Biochemist: The site on this hemerythrin-like domain-containing protein is mostly helical, with leucine, methionine and phenylalanine lying among charged and amide side chains. How does a nanobody cover the greasy parts without leaving polar groups buried and unpaired? Numbering runs sequentially along each chain.

The target is: MRLSEILHGEHQRTLAVLDELDGWRNKAQPSDINEIAPLLKDVVEVTQSDITDHYAFEEEHLFPILRMNGADFMANMLAGEHQIIRPLAQELKSISQDALENGFSTESWEKFQSLSFEFIGHETFHIQKEEMGLINAINSLFTPETEAPLIELYKKSA

The starting nanobody is: EVQLVESGGGLVQPGGSLRLSCAASGFTISSGDSIGWVRRAPGKGEELVAYIMTSDGSTDYADSVKGRFTISADISKNTAYLQMNSLRVEDTAVYYCAKVSERRGRLTIHWGQGTLVTVSS

Structural biologist: We can compare each variant with the current lead, the best design so far. All structures and outcomes here are computed, and none is confirmed by experiment.

Biochemist: Does E102V, in CDR3, reduce the predicted hold on the target?

Structural biologist: No, the predicted hold becomes firmer. The glutamate rests against target L15 but lies near D19, another negative charge. Valine keeps L15 and adds target Q128, probably also relieving repulsion. This variant becomes the current lead.

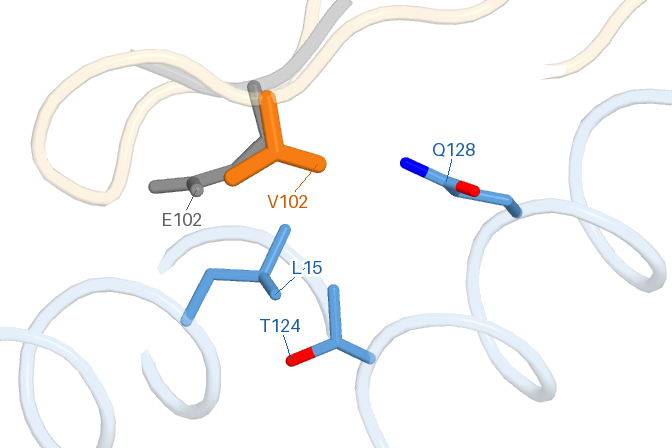
E102V with target L15, T124 and Q128, showing the old side chain in gray, the new in orange and target residues in blue. Dashes in these pictures mark polar contacts in a single prediction; the text counts only contacts that most of the models share.

Biochemist: With I35N in CDR1 and L107Y in CDR3, would you expect a stronger or weaker binder?

Structural biologist: Far weaker, by prediction. I35 only grazes target M132, while L107 sits against target L15 and E131 and hydrogen-bonds through its backbone to Q12. The variant cannot be placed reliably, and neither edit can be blamed alone.

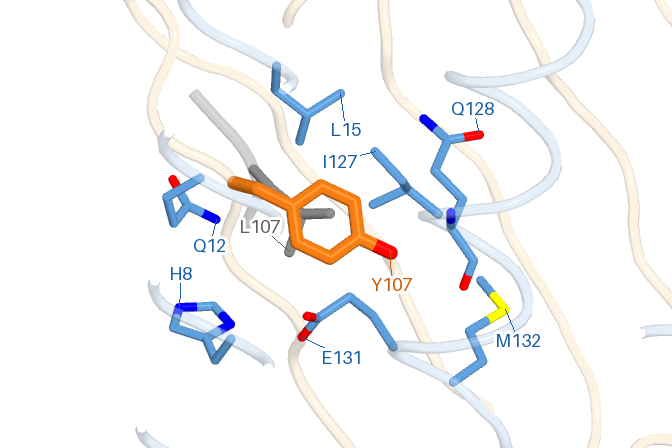
L107Y amid target Q12, L15 and E131.

Biochemist: Predict which way V102Y shifts affinity.

Structural biologist: Downward; predicted affinity drops. Tyrosine keeps target L15, reaches D19 and hydrogen-bonds to the A16 backbone, but gives up Q128. The ring may be too large to sit where valine does.

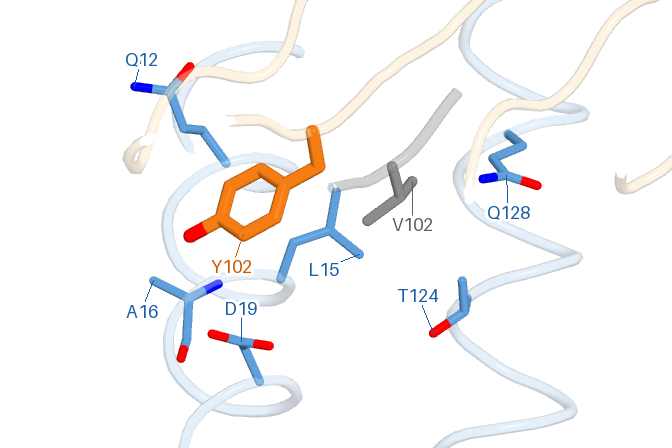
V102Y with target L15, A16, D19 and Q128.

Biochemist: Is the V102H variant expected to bind worse?

Structural biologist: Yes, worse in the prediction. Histidine retains target L15 and hydrogen-bonds to D19, and nearby binder residues gain contacts. Yet it too leaves target Q128, which suggests that reaching D19 is a poor exchange. Valine stays.

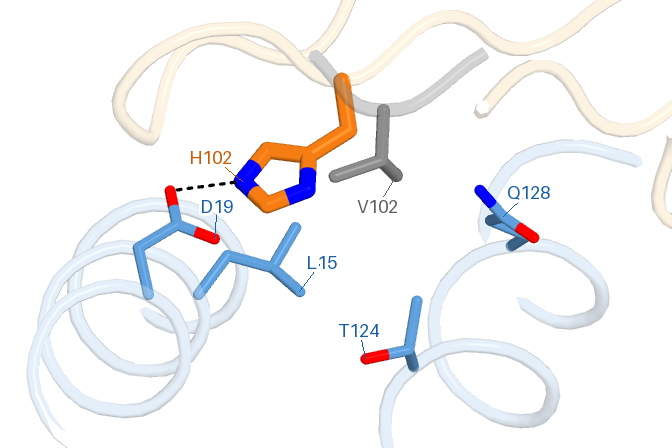
V102H with target L15, D19 and Q128.

Biochemist: Do S34D in CDR1 and I109P in CDR3 loosen the modelled hold?

Structural biologist: Yes, the modelled hold is reduced. Binder position 34 trades its hydrogen bond to target Q128 for contact with F125, and proline loses the isoleucine's packing against target E131 and M132. Either loss could outweigh the contacts gained elsewhere.

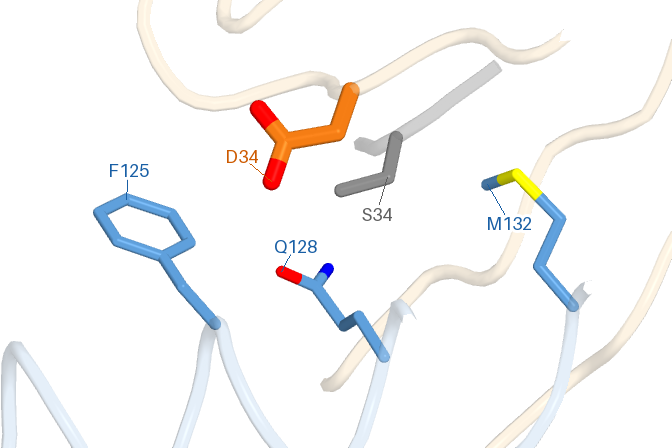
S34D with target F125, Q128 and M132.

Biochemist: Would R104L with L107R, both in CDR3, give a stronger or weaker predicted binder?

Structural biologist: A far weaker one is predicted, with no dependable pose. R104 merely brushes target D19, whereas L107 lies against target L15 and E131. A charge may suit that leucine's place badly, though the two effects are not separated.

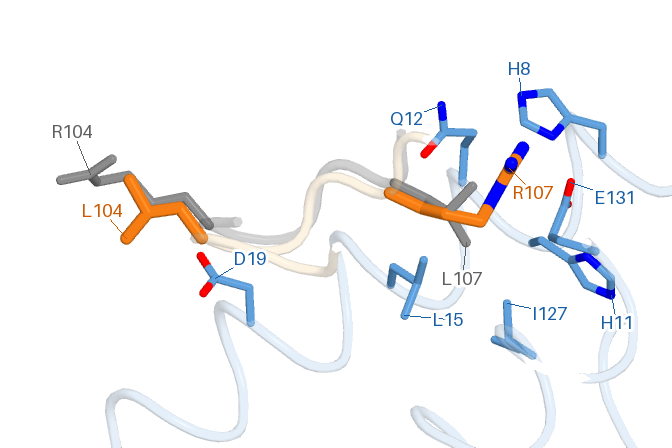
R104L and L107R laid onto the earlier design's pose, near target Q12, L15, D19 and E131.

Biochemist: Which way do you predict M53F, in CDR2, moves affinity?

Structural biologist: Neither way; predicted affinity is about unchanged. Both hydrophobic side chains meet target F125. Elsewhere, binder D60 gains target M77 while binder W111 loses target M132. The current lead keeps methionine.

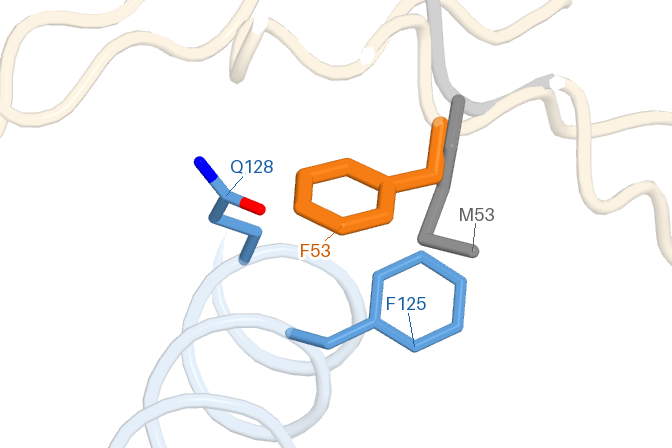
M53F with target F125 and Q128.

Biochemist: Is Y51N, also in CDR2, predicted to bind worse?

Structural biologist: No, it is predicted to bind better. Tyrosine presses against target K129, whereas asparagine only skims K129 and M132. Binder D60 gains target M77, but binder S34 loses its hydrogen bond to target Q128. These contacts do not readily explain the gain. Y51N is carried forward.

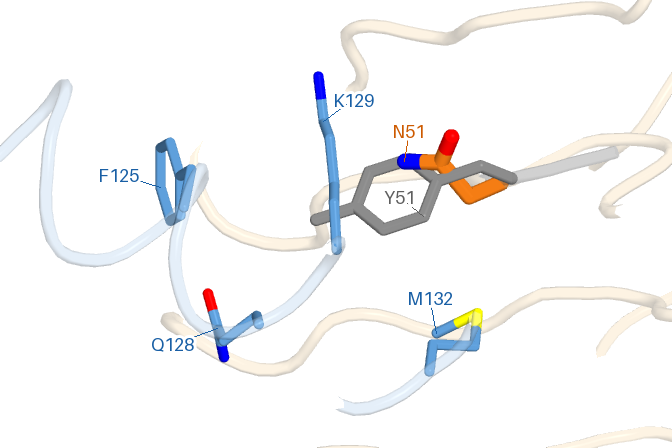
Y51N with target F125, Q128, K129 and M132.

Biochemist: Do S55N in CDR2 and I109V in CDR3 reduce the computed hold?

Structural biologist: No, the computed hold tightens. Glancing contacts become proper packing, N55 against target F125 and V109 against target E131. Binder D60 also no longer lies near the like-charged target E81. Either edit could be responsible, and both join the current lead.

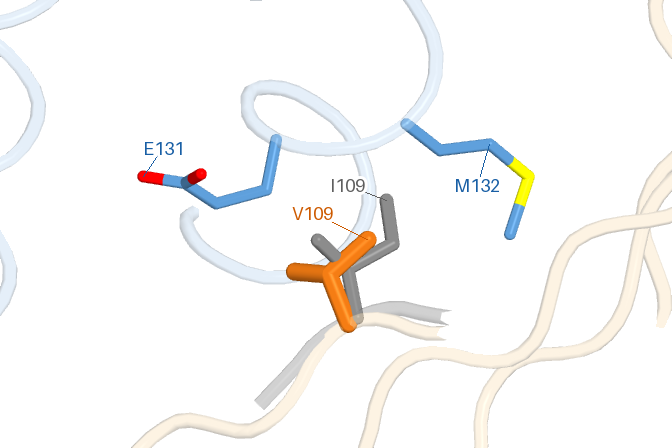
I109V with target E131 and M132.

Biochemist: With N55I and L107Y, would you expect stronger or weaker binding?

Structural biologist: Much weaker binding is expected, and no trustworthy pose emerges. In the current lead, N55 meets target F125, and L107 nestles among target H8, Q12, L15, I127 and E131. Tyrosine may overfill that space. The variants replacing L107 all fare badly, although each carries a second edit.

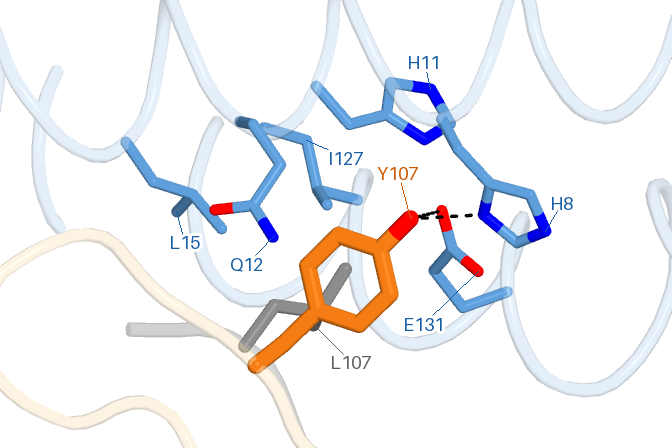
L107Y amid target H8, Q12, L15, I127 and E131.

Biochemist: Predict the shift in affinity for V102S with R104G, in CDR3.

Structural biologist: Upward; predicted affinity rises. Serine keeps target L15, gives up T124 and replaces packing against Q128 with a hydrogen bond. Binder S34 also regains hydrogen bonding to that glutamine, although binder V100 loses its backbone bond there. Glycine, like arginine, scarcely reaches target D19, but may let the loop adjust. The pair shares the credit and enters the current lead.

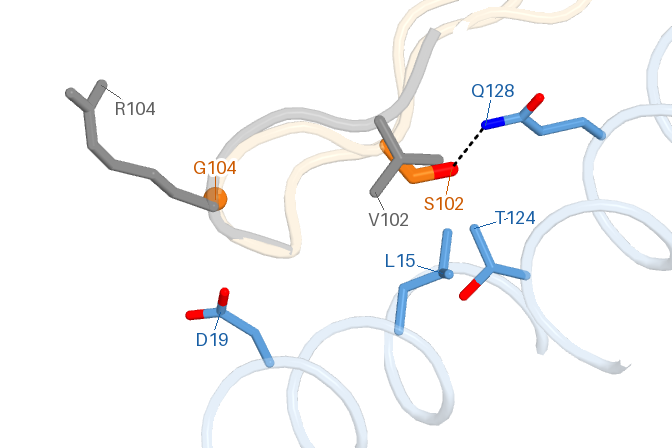
V102S and R104G with target L15, D19, T124 and Q128.

Biochemist: Is the CDR3 variant with S101N and V109G expected to bind worse?

Structural biologist: Yes, far worse by prediction, with no reliable placement. S101 only skims target Q128, and V109 rests on target E131. Glycine removes that side chain and may slacken the loop, or asparagine may crowd the glutamine.

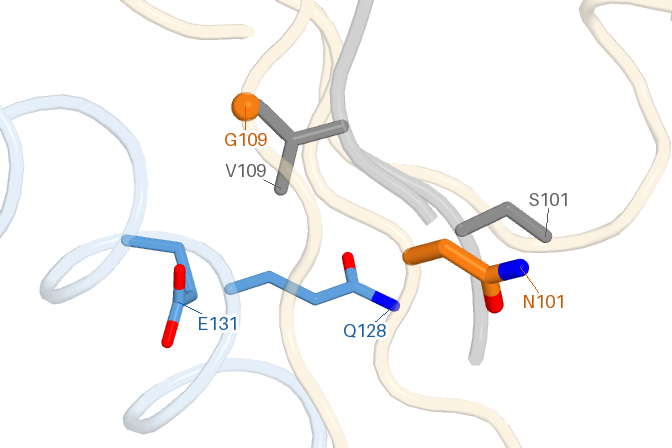
S101N and V109G laid onto the earlier design's pose, near target Q128 and E131.

Biochemist: Do G32P and D33M, in CDR1, reduce the predicted hold?

Structural biologist: Yes, the predicted hold falls sharply. The G32 backbone hydrogen-bonds to target Q128, while proline makes no lasting contact, perhaps because its ring restricts the backbone's shape. Binder position 33 touches the target only lightly before and after, but its edit could contribute too.

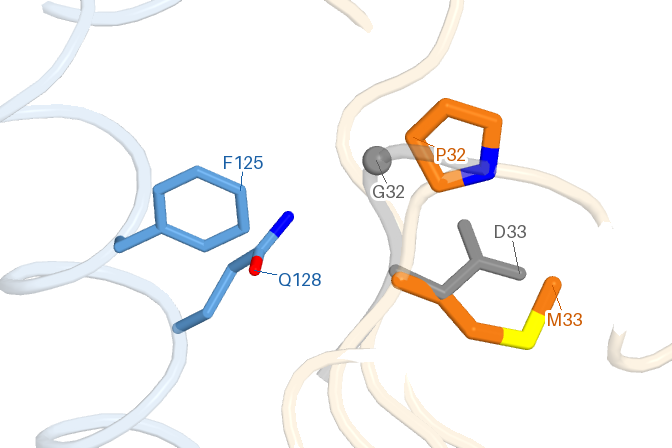
G32P and D33M with target F125 and Q128.

Biochemist: Would you expect S34W alone to give a stronger or weaker binder?

Structural biologist: Far weaker, as computed. Serine fits against target Q128 and hydrogen-bonds to it through both backbone and side chain. Tryptophan yields no credible pose, plausibly because it removes the hydroxyl and forces a large ring into a close fit.

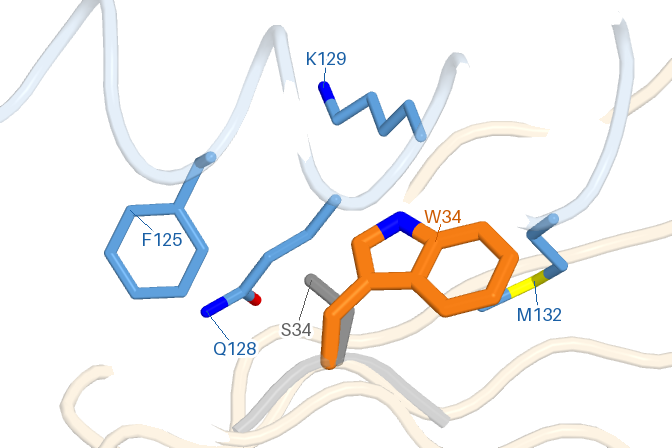
S34W laid onto the earlier design's pose, near target F125, Q128, K129 and M132.

Biochemist: Which way do you predict N55S with G104L moves affinity?

Structural biologist: Downward; predicted affinity drops steeply. Serine loses the asparagine's contact with target F125, and leucine, like glycine, hardly meets target D19. That seems too little to explain so large a fall, so the shape of CDR3 may also matter.

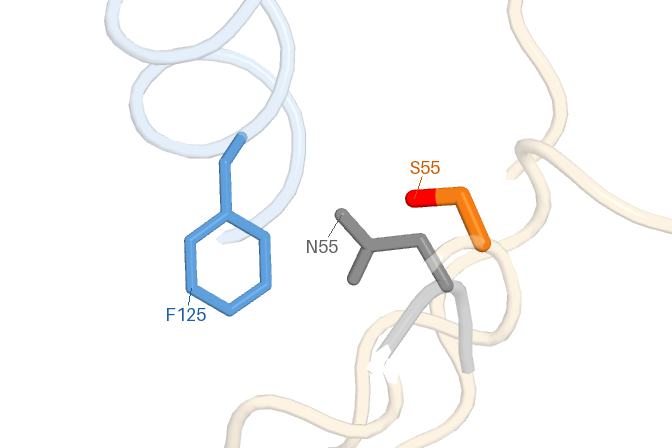
N55S with target F125.

Biochemist: Is the variant with N51Y and M53F predicted to bind worse?

Structural biologist: Yes, predicted binding is worse. Tyrosine lies against target F125 and K129 and hydrogen-bonds to the lysine, but binder position 53 loses target K129 and binder N55 loses target F125. The earlier single edits point to tyrosine as the likelier cause, perhaps because it displaces its neighbours.

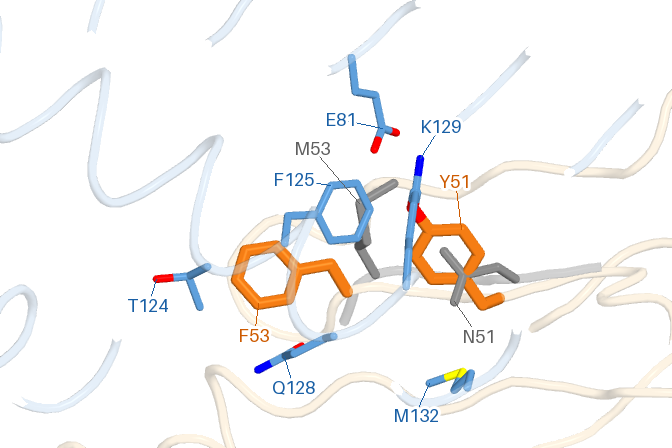
N51Y and M53F with target F125, K129 and M132.

Biochemist: Does N55F reduce the modelled hold?

Structural biologist: Yes, the modelled hold weakens. Asparagine sits against target F125, whereas phenylalanine finds no consistent contact. Aromatic rings can stack, but apparently the geometry here does not allow it.

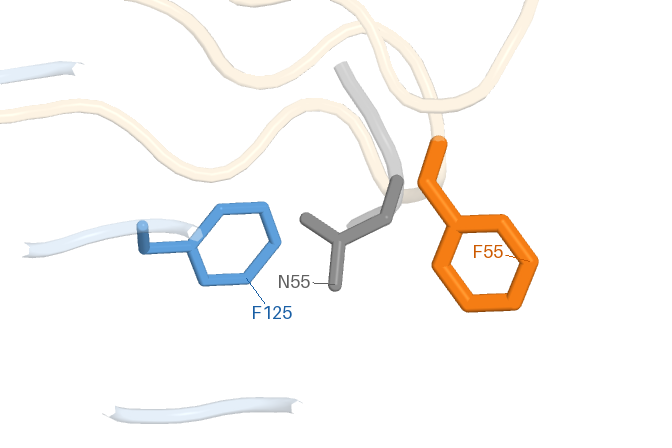
N55F with target F125.

Biochemist: Which design comes out best overall?

Structural biologist: The one carrying Y51N, S55N, E102S, R104G and I109V relative to the start. It is predicted to bind far better than the starting nanobody, with a confidently modelled interface.

Its sequence is: EVQLVESGGGLVQPGGSLRLSCAASGFTISSGDSIGWVRRAPGKGEELVANIMTNDGSTDYADSVKGRFTISADISKNTAYLQMNSLRVEDTAVYYCAKVSSRGGRLTVHWGQGTLVTVSS

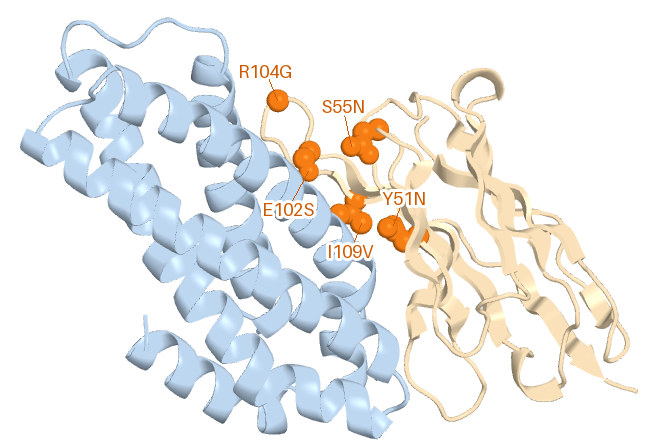
The final complex, with the target pale blue, the binder pale orange and side chains that differ from the start as orange spheres.

Biochemist: So what does this target want from a binder?

Structural biologist: The predictions favor small residues hydrogen-bonding to target Q128: G32 through its backbone, together with S34 and S102. Hydrophobic packing surrounds that polar centre. Binder L107 meets target H8, L15 and E131, binder V100 and V109 also lie against E131, and framework L48 and W111 cover target M132.

In CDR2, they favor asparagine over tyrosine at 51, methionine or phenylalanine at 53 and asparagine at 55, the last two positions facing target F125. Binder D60 forms a salt bridge with target K129, although no edit tests it.

They disfavor an acid or a ring at binder position 102 and bulky aromatics at 34 or 55. Paired edits also advise caution about replacing G32 or L107, or putting leucine at 104 or glycine or proline at 109. A larger side chain can add contacts here and still lower predicted affinity, so check what it costs at target Q128 and F125.